Designing a nanobody against L-ectoine synthase

The target is a bacterial L-ectoine synthase: MIVISADSLRGTPREASGPGWQSTRLIVKGDGMGYSVHETTVTEGAELHLEYKQHFETNYCFAGEGEVEDVATGEVHPITPGAIYALDRHDKHVLRAIKGDLRLVCVFNPPLVGSETHNAEGSYELT

The starting nanobody, numbered sequentially like the target, is: QWQLVESGGGLVQAGGSLRLSCTASGFTSPVYVMGWYRQTAGNEREWVALIGGSLYANYADSVKGRFTISRDNAKNTVYLQMNSLKPEDTAVYYCTATTRSSTSRRFIRYWGQGTPVTVSS

Modelled complex:
């Protein structure tokens, strides 16, 4: 049985951050679950350009309001508390926090190691 | 016409402090995210700190614990308190602000002219 809180992980390598986002890795590859689980906050007004070529990602919103854009189709989906979106094709997407900070539980399969940060491809802003 | 007016840069000895400020004015859309990037010669601009209207802040690892970003939403002004400065903090610091396009739904990022910060050893 694994029991862990985000608070217990502050200041450790389990925390990662980038422009407009912060993530805490609650379950990681070494835990042997076959997936990883993260708590992520996206700052109101932040826009993240993301593509996870090696992982499927499922995201559950528990606070804030935002939207996710499918880059291939241009379709935009509102994301509010209770919504799930899943990148079942490793979809290139844009995540926007519109009203309040967007708060997500993120699940990756196969799992992330737990110290990864999004690179420039995972977070891209236009000038 | 929009403006981002920066102040507070300069020359300081290692271990010293500086406080940058930036005021956004003349924008026709609400200003969402404000903050700071920095650039050294021959390199891309790098993220330092960003803060949203909710006052939630995030920082690059290289500045955590030394720099503090804050924001006065009534004045559309962002501040960067830089403590325990190191020679590697030497850069041109750019204020940034984002608005949301009503047409494309995308956030548009605007940049100040930059303020030089030099930290001598």
């Amino acid at each position: 049985m694994i029991v862990i809180s985000a608070d217990s992980l502050r200041g450790t390598p389990r925390e990662a951050s980038g422009p407009g986002w912060q993530s805490t890795r609650l379950i990681v590859k070494g835990d042997g679950m076959g997936y990883s689980v993260h708590e992520t906050t996206v700052t109101e007004g932040a826009e993240l350009h993301l593509e996870y070529k090696q992982h499927f990602e499922t995201n559950y919103c528990f606070a804030g309001e935002g939207e996710v854009e499918d880059v291939a189709t241009g379709e935009v989906h509102p994301i509010t508390p209770g919504a799930i979106y899943a990148l079942d094709r490793h979809d290139k997407h844009v995540l926007r926090a519109i009203k309040g900070d967007l708060r997500l539980v993120c699940v990756f399969n196969p799992p992330l190691v737990g110290s990864e940060t999004h690179n420039a491809e995972g977070s891209y802003e236009l000038t | 016409q929009w403006q981002l007016v920066e102040s507070g840069g300069g020359l300081v000895q290692a271990g010293g402090s500086l406080r940058l400020s930036c005021t956004a004015s003349g924008f026709t859309s609400p200003v969402y995210v404000m903050g700071w990037y920095r650039q050294t010669a021959g390199n891309e601009r790098e993220w330092v700190a960003l803060i949203g209207g909710s006052l939630y802040a995030n920082y690059a690892d290289s500045v955590k614990g030394r720099f503090t970003i804050s924001r006065d939403n009534a004045k559309n002004t962002v501040y960067l308190q830089m403590n325990s400065l190191k020679p590697e903090d030497t850069a041109v610091y750019y204020c940034t602000a984002t608005t949301r396009s009503s047409t494309s739904r995308r956030f548009i990022r605007y940049w100040g002219q930059g303020t030089p910060v030099t930290v001598s050893s």

Every structure and binding effect described here is a computed prediction, not a measurement.

The first mutant is Y32L+N58Y+R109K. In the binder, Y32 in CDR1 rests on target G45, N58 in CDR2 touches target G20 and hydrogen-bonds to the backbone of G18 and W21, and R109 in CDR3 grazes target L126 and T127. Together, the substitutions are a predicted improvement for binding, and all three carry forward. The pose shifts: L32 covers target E44 and G45, Y58 lies against target G20, W21, Q22 and T43, and K109 makes no lasting contact. The broad tyrosine ring may repay the lost hydrogen bonds, though no substitution can claim the gain alone.

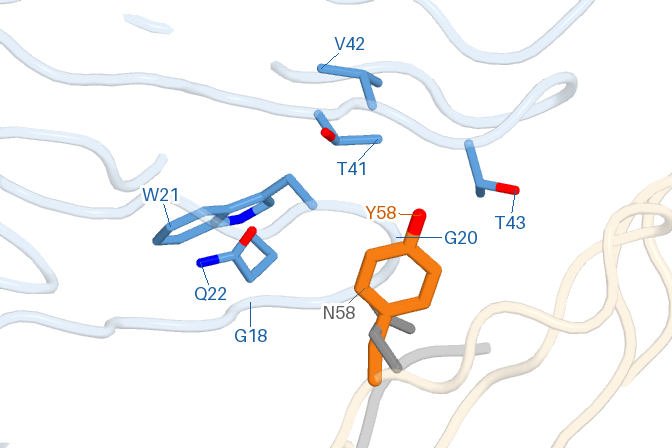
N58Y near target G20, W21, Q22 and T43, with the old side chain gray, the new one orange and target residues blue. Here and below, any dashes link polar atoms that lie close in one sampled model; the text counts only contacts that most of the models share.

Next comes L50W+Y58N+F107K. Binder L50 in CDR2 touches target P19, Y58 covers the patch around target W21, and F107 in CDR3 sits on target G45, A46, R96, A97 and I98. Compared with the best design so far, its predicted binding is far worse. No reliable pose emerges. Tryptophan may crowd P19, while lysine would replace a nonpolar ring with a positive charge beside R96.

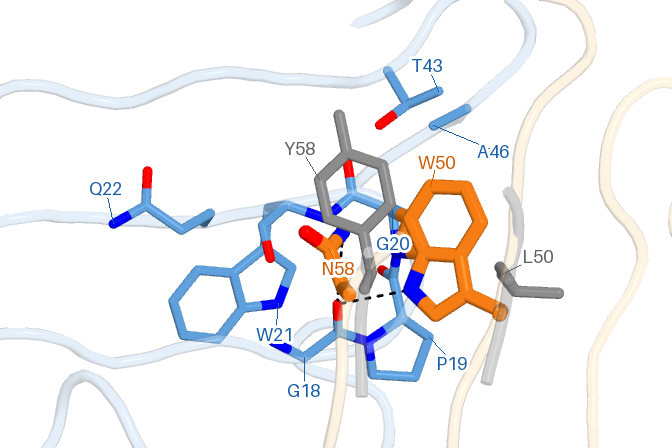
Y58N and L50W with target G18 through Q22, T43 and A46.

Y56H changes a CDR2 tyrosine that only brushes target Q22. Modelled binding drops sharply. The histidine finds no consistent partner, and losing so slight a contact does not explain so large an effect.

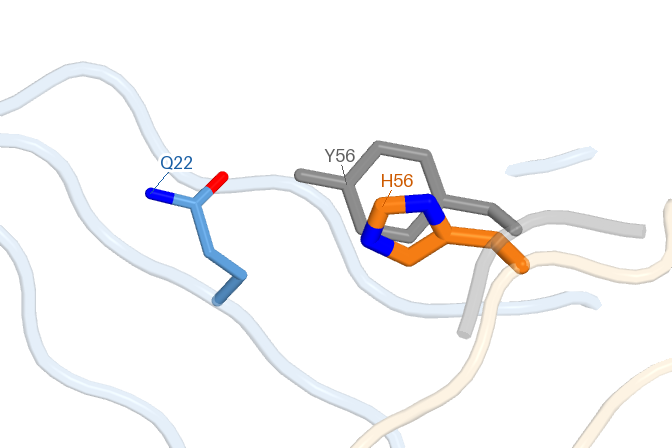
Y56H beside target Q22.

S54M replaces a CDR2 serine that hydrogen-bonds to target D101. It is predicted to make the binder much weaker, and the complex cannot be placed with confidence. Methionine has no hydroxyl to offer the carboxylate and may be too long for this spot.

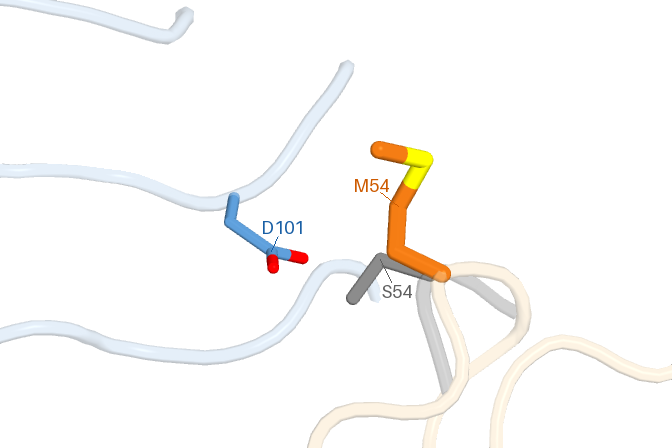
S54M beside target D101, laid onto the earlier design's pose.

L32W+F107D alters the binder's leucine on target E44 and G45 and its phenylalanine against target R96 and I98. The prediction is severely impaired binding, without a dependable pose. Aspartate could in principle pair with R96, but probably cannot replace the ring's packing, and tryptophan's bulk may add to the cost.

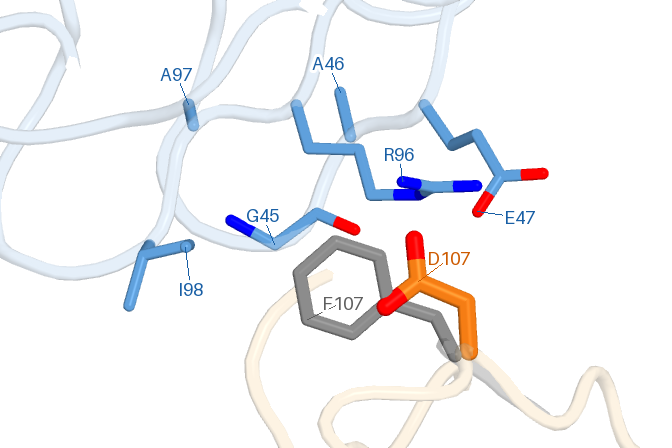
F107D among target G45 through E47 and R96 through I98.

L50R+S54N+Y58R changes three CDR2 contacts, with target P19, D101 and the W21 patch respectively. In this binder, the combination is a large predicted setback. The modelled complex is too uncertain to give contacts, but two long, charged arginines plausibly fit poorly where leucine and tyrosine lay against the target.

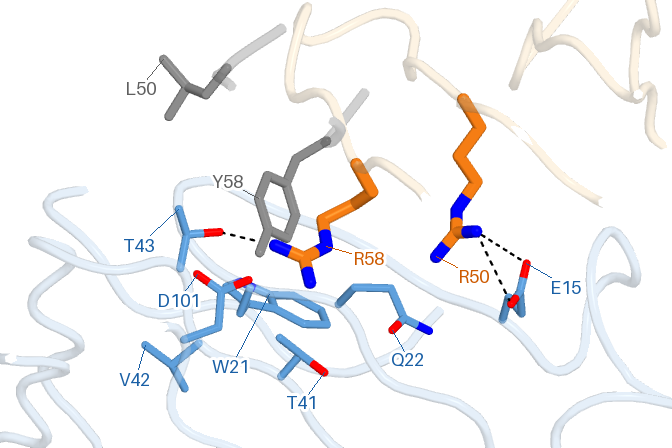
Y58R and L50R with target residues including E15, W21, Q22, T43 and D101.

In G52H+R105N+R106Y, the outgoing residues appear to offer little. G52 in CDR2 skims target T43, while in CDR3, R105 lightly meets target E67 and R96, and R106 sits near that same positively charged R96. Against the best design so far, computed binding comes out far worse, with no trustworthy pose. Histidine may not fit where glycine did, or the arginines may matter for attracting nearby acidic target residues.

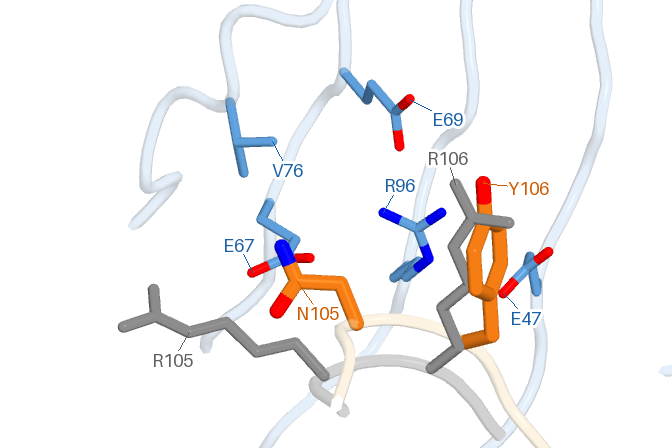
R105N and R106Y, laid onto the earlier design's pose, with target E47, E67, E69, V76 and R96.

L32P+Y58N+F107L replaces binder side chains that lean on target G45, the W21 patch and the surface around I98, respectively. Predicted binding falls steeply, and the binder's placement is unresolved. Leucine keeps position 107 hydrophobic, but two aromatic rings are gone and proline may distort CDR1.

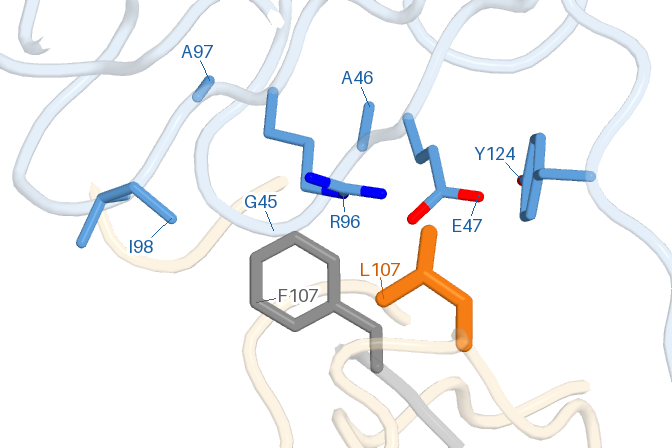
F107L with target G45 through E47, R96 through I98, and Y124.

Y58I+R105N+F107Y changes the same two binder rings, along with the arginine at the edge of target E67 and R96. These substitutions leave the binder far less potent in the prediction, and no clear pose is found. Branched isoleucine may cover the W21 patch poorly, and even an added hydroxyl at position 107 may be hard to accommodate.

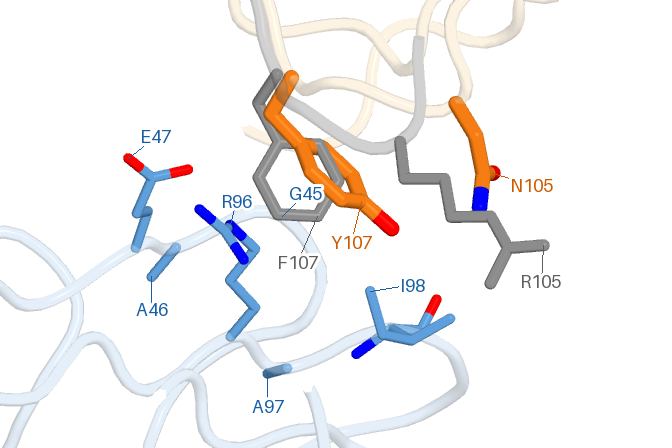
F107Y and R105N, laid onto the earlier design's pose, with target G45 through E47 and R96 through I98.

L32M+R106Y+F107V swaps the binder's leucine on target E44 and G45, its arginine near target R96 and its ring on target I98. The computed result is greatly weakened binding, with no convincing arrangement of the complex. Valine is probably too short to span the surface that phenylalanine covers, although the other substitutions could share the blame.

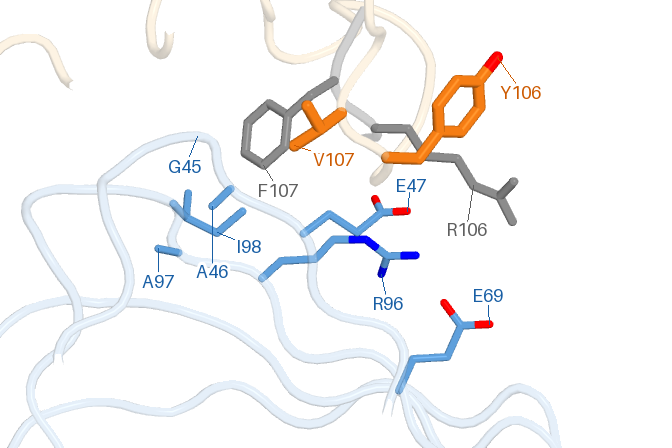
F107V and R106Y with target G45 through E47, E69, and R96 through I98.

G53R+Y58H changes a CDR2 glycine with no regular target contact and the tyrosine on the W21 patch. Introduced together, they are a predicted gain for binding, and this becomes the best design so far. R53 forms a salt bridge with target E44. H58 stays against target G20, W21 and Q22 and hydrogen-bonds to T43 and the W21 backbone, while binder Y56 gains a hydrogen bond to Q22. Either the charge pair or the hydrogen bonds could be responsible.

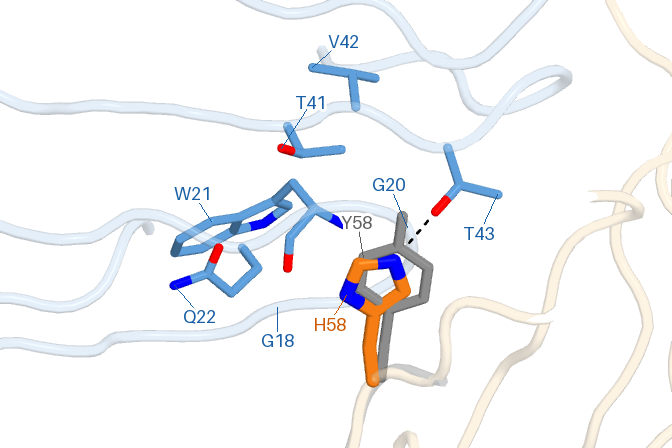
Y58H with target G18, G20 through Q22, and T41 through T43.

R53G+R100S removes the arginine paired with target E44 and a CDR3 arginine resting on target I98. Set beside the best design so far, this mutant is predicted to bind worse. Neither new residue holds a contact, and binder F107 loses the packing it has on target E47 in the parent design. The missing salt bridge is a likely cause, though reduced CDR3 packing may contribute.

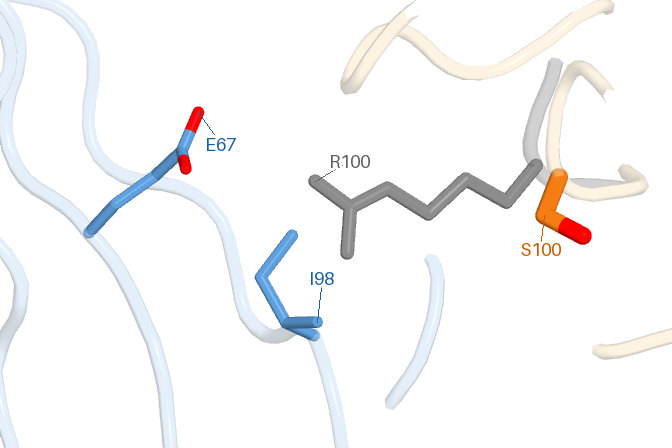
R100S with target E67 and I98.

H58L+R105Y+R106Y replaces the binder's hydrogen-bonding histidine and two arginines that now form salt bridges, R105 with target E67 and R106 with target E69. Binding plunges in the model, which settles on no firm pose. Leucine's side chain cannot hydrogen-bond and tyrosine cannot pair charges, which probably outweighs any relief from repulsion near target R96.

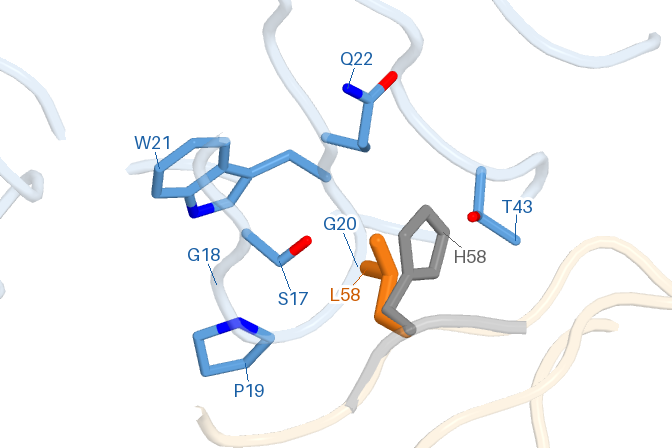
H58L, laid onto the earlier design's pose, with target S17 through Q22 and T43.

H58Y puts tyrosine back in place of the histidine bonded to target W21 and T43. It makes the binder stronger by prediction, and it is kept. Y58 again lies across target G20, W21, Q22 and T43, while histidine's hydrogen bonds and the one from binder Y56 to Q22 disappear. The larger ring's fit seems to be worth more than those bonds. This design differs from the first mutant only by G53R, so the earlier gain from G53R+Y58H points to the arginine.

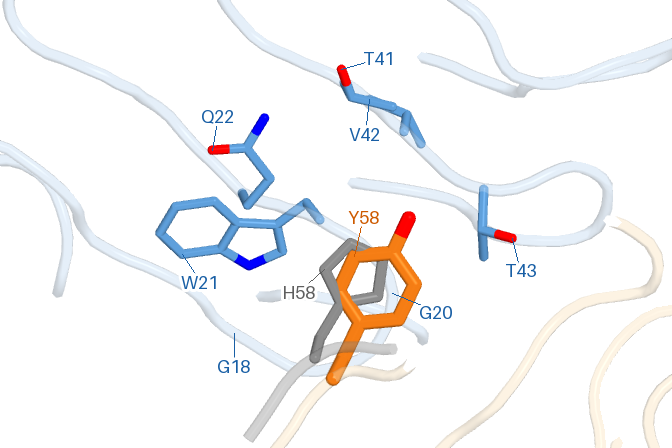
H58Y with target G18, G20 through Q22, and T41 through T43.

L32S+R106W replaces the leucine on target E44 and G45 and an arginine that now pairs with target E47 while remaining near R96. The model predicts much poorer binding. The binder adopts a different pose, with S32 hydrogen-bonded to the backbone of target G45 and W106 just reaching target T43. Losing both the leucine's packing and the salt bridge may undermine the earlier arrangement.

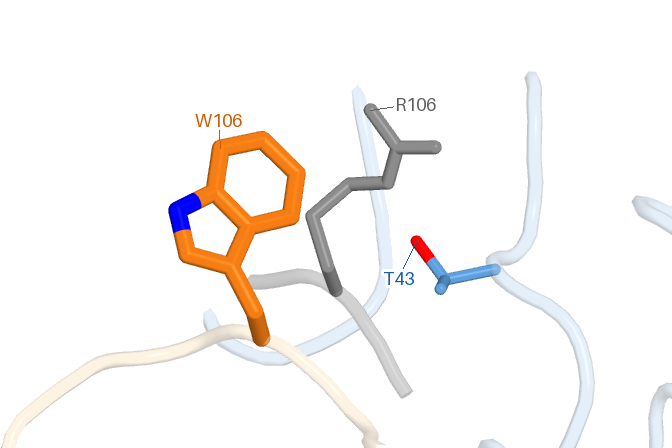
R106W near target T43, with the old binder laid onto the new pose.

The best design overall carries Y32L+G53R+N58Y+R109K. It is predicted to bind far better than the starting nanobody, with a confidently modelled interface, and its sequence is: QWQLVESGGGLVQAGGSLRLSCTASGFTSPVLVMGWYRQTAGNEREWVALIGRSLYAYYADSVKGRFTISRDNAKNTVYLQMNSLKPEDTAVYYCTATTRSSTSRRFIKYWGQGTPVTVSS

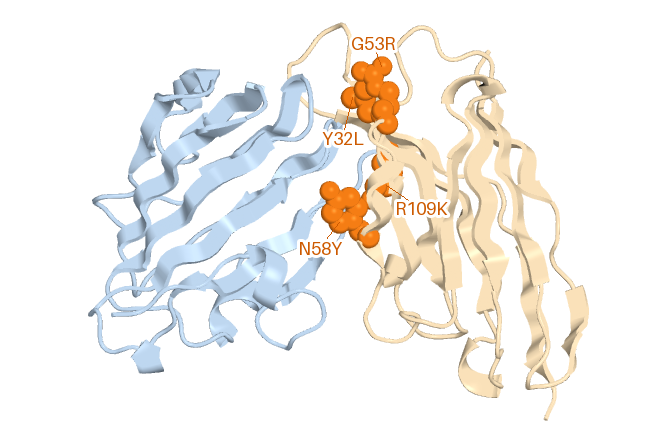
The whole final complex, with the target pale blue, the binder pale orange and side chains that differ from the start as orange spheres.

For this target, the predictions favor two aromatic anchors on the binder: tyrosine at 58, across target G20, W21, Q22 and T43, and phenylalanine at 107, on target G45, A46, R96 and I98. Every mutant replacing F107 fares far worse, though each also carries other substitutions. In CDR2, they favor arginine at 53 to pair with target E44, a small serine at 54 to hydrogen-bond with target D101, and tyrosine at 56 beside target Q22.

Around these, the favored binder keeps nonpolar L32 and V33 on target G45, and L50 and framework W47 on target P19. Its K64 hydrogen-bonds to target S17, R100 rests on target I98, and R106 pairs with target E47. The predictions argue most directly against methionine at 54 and histidine at 56. They also discourage trading the tyrosine at 58 for extra hydrogen bonds and, on the evidence of combined substitutions, removing R106 merely because it sits near a like charge.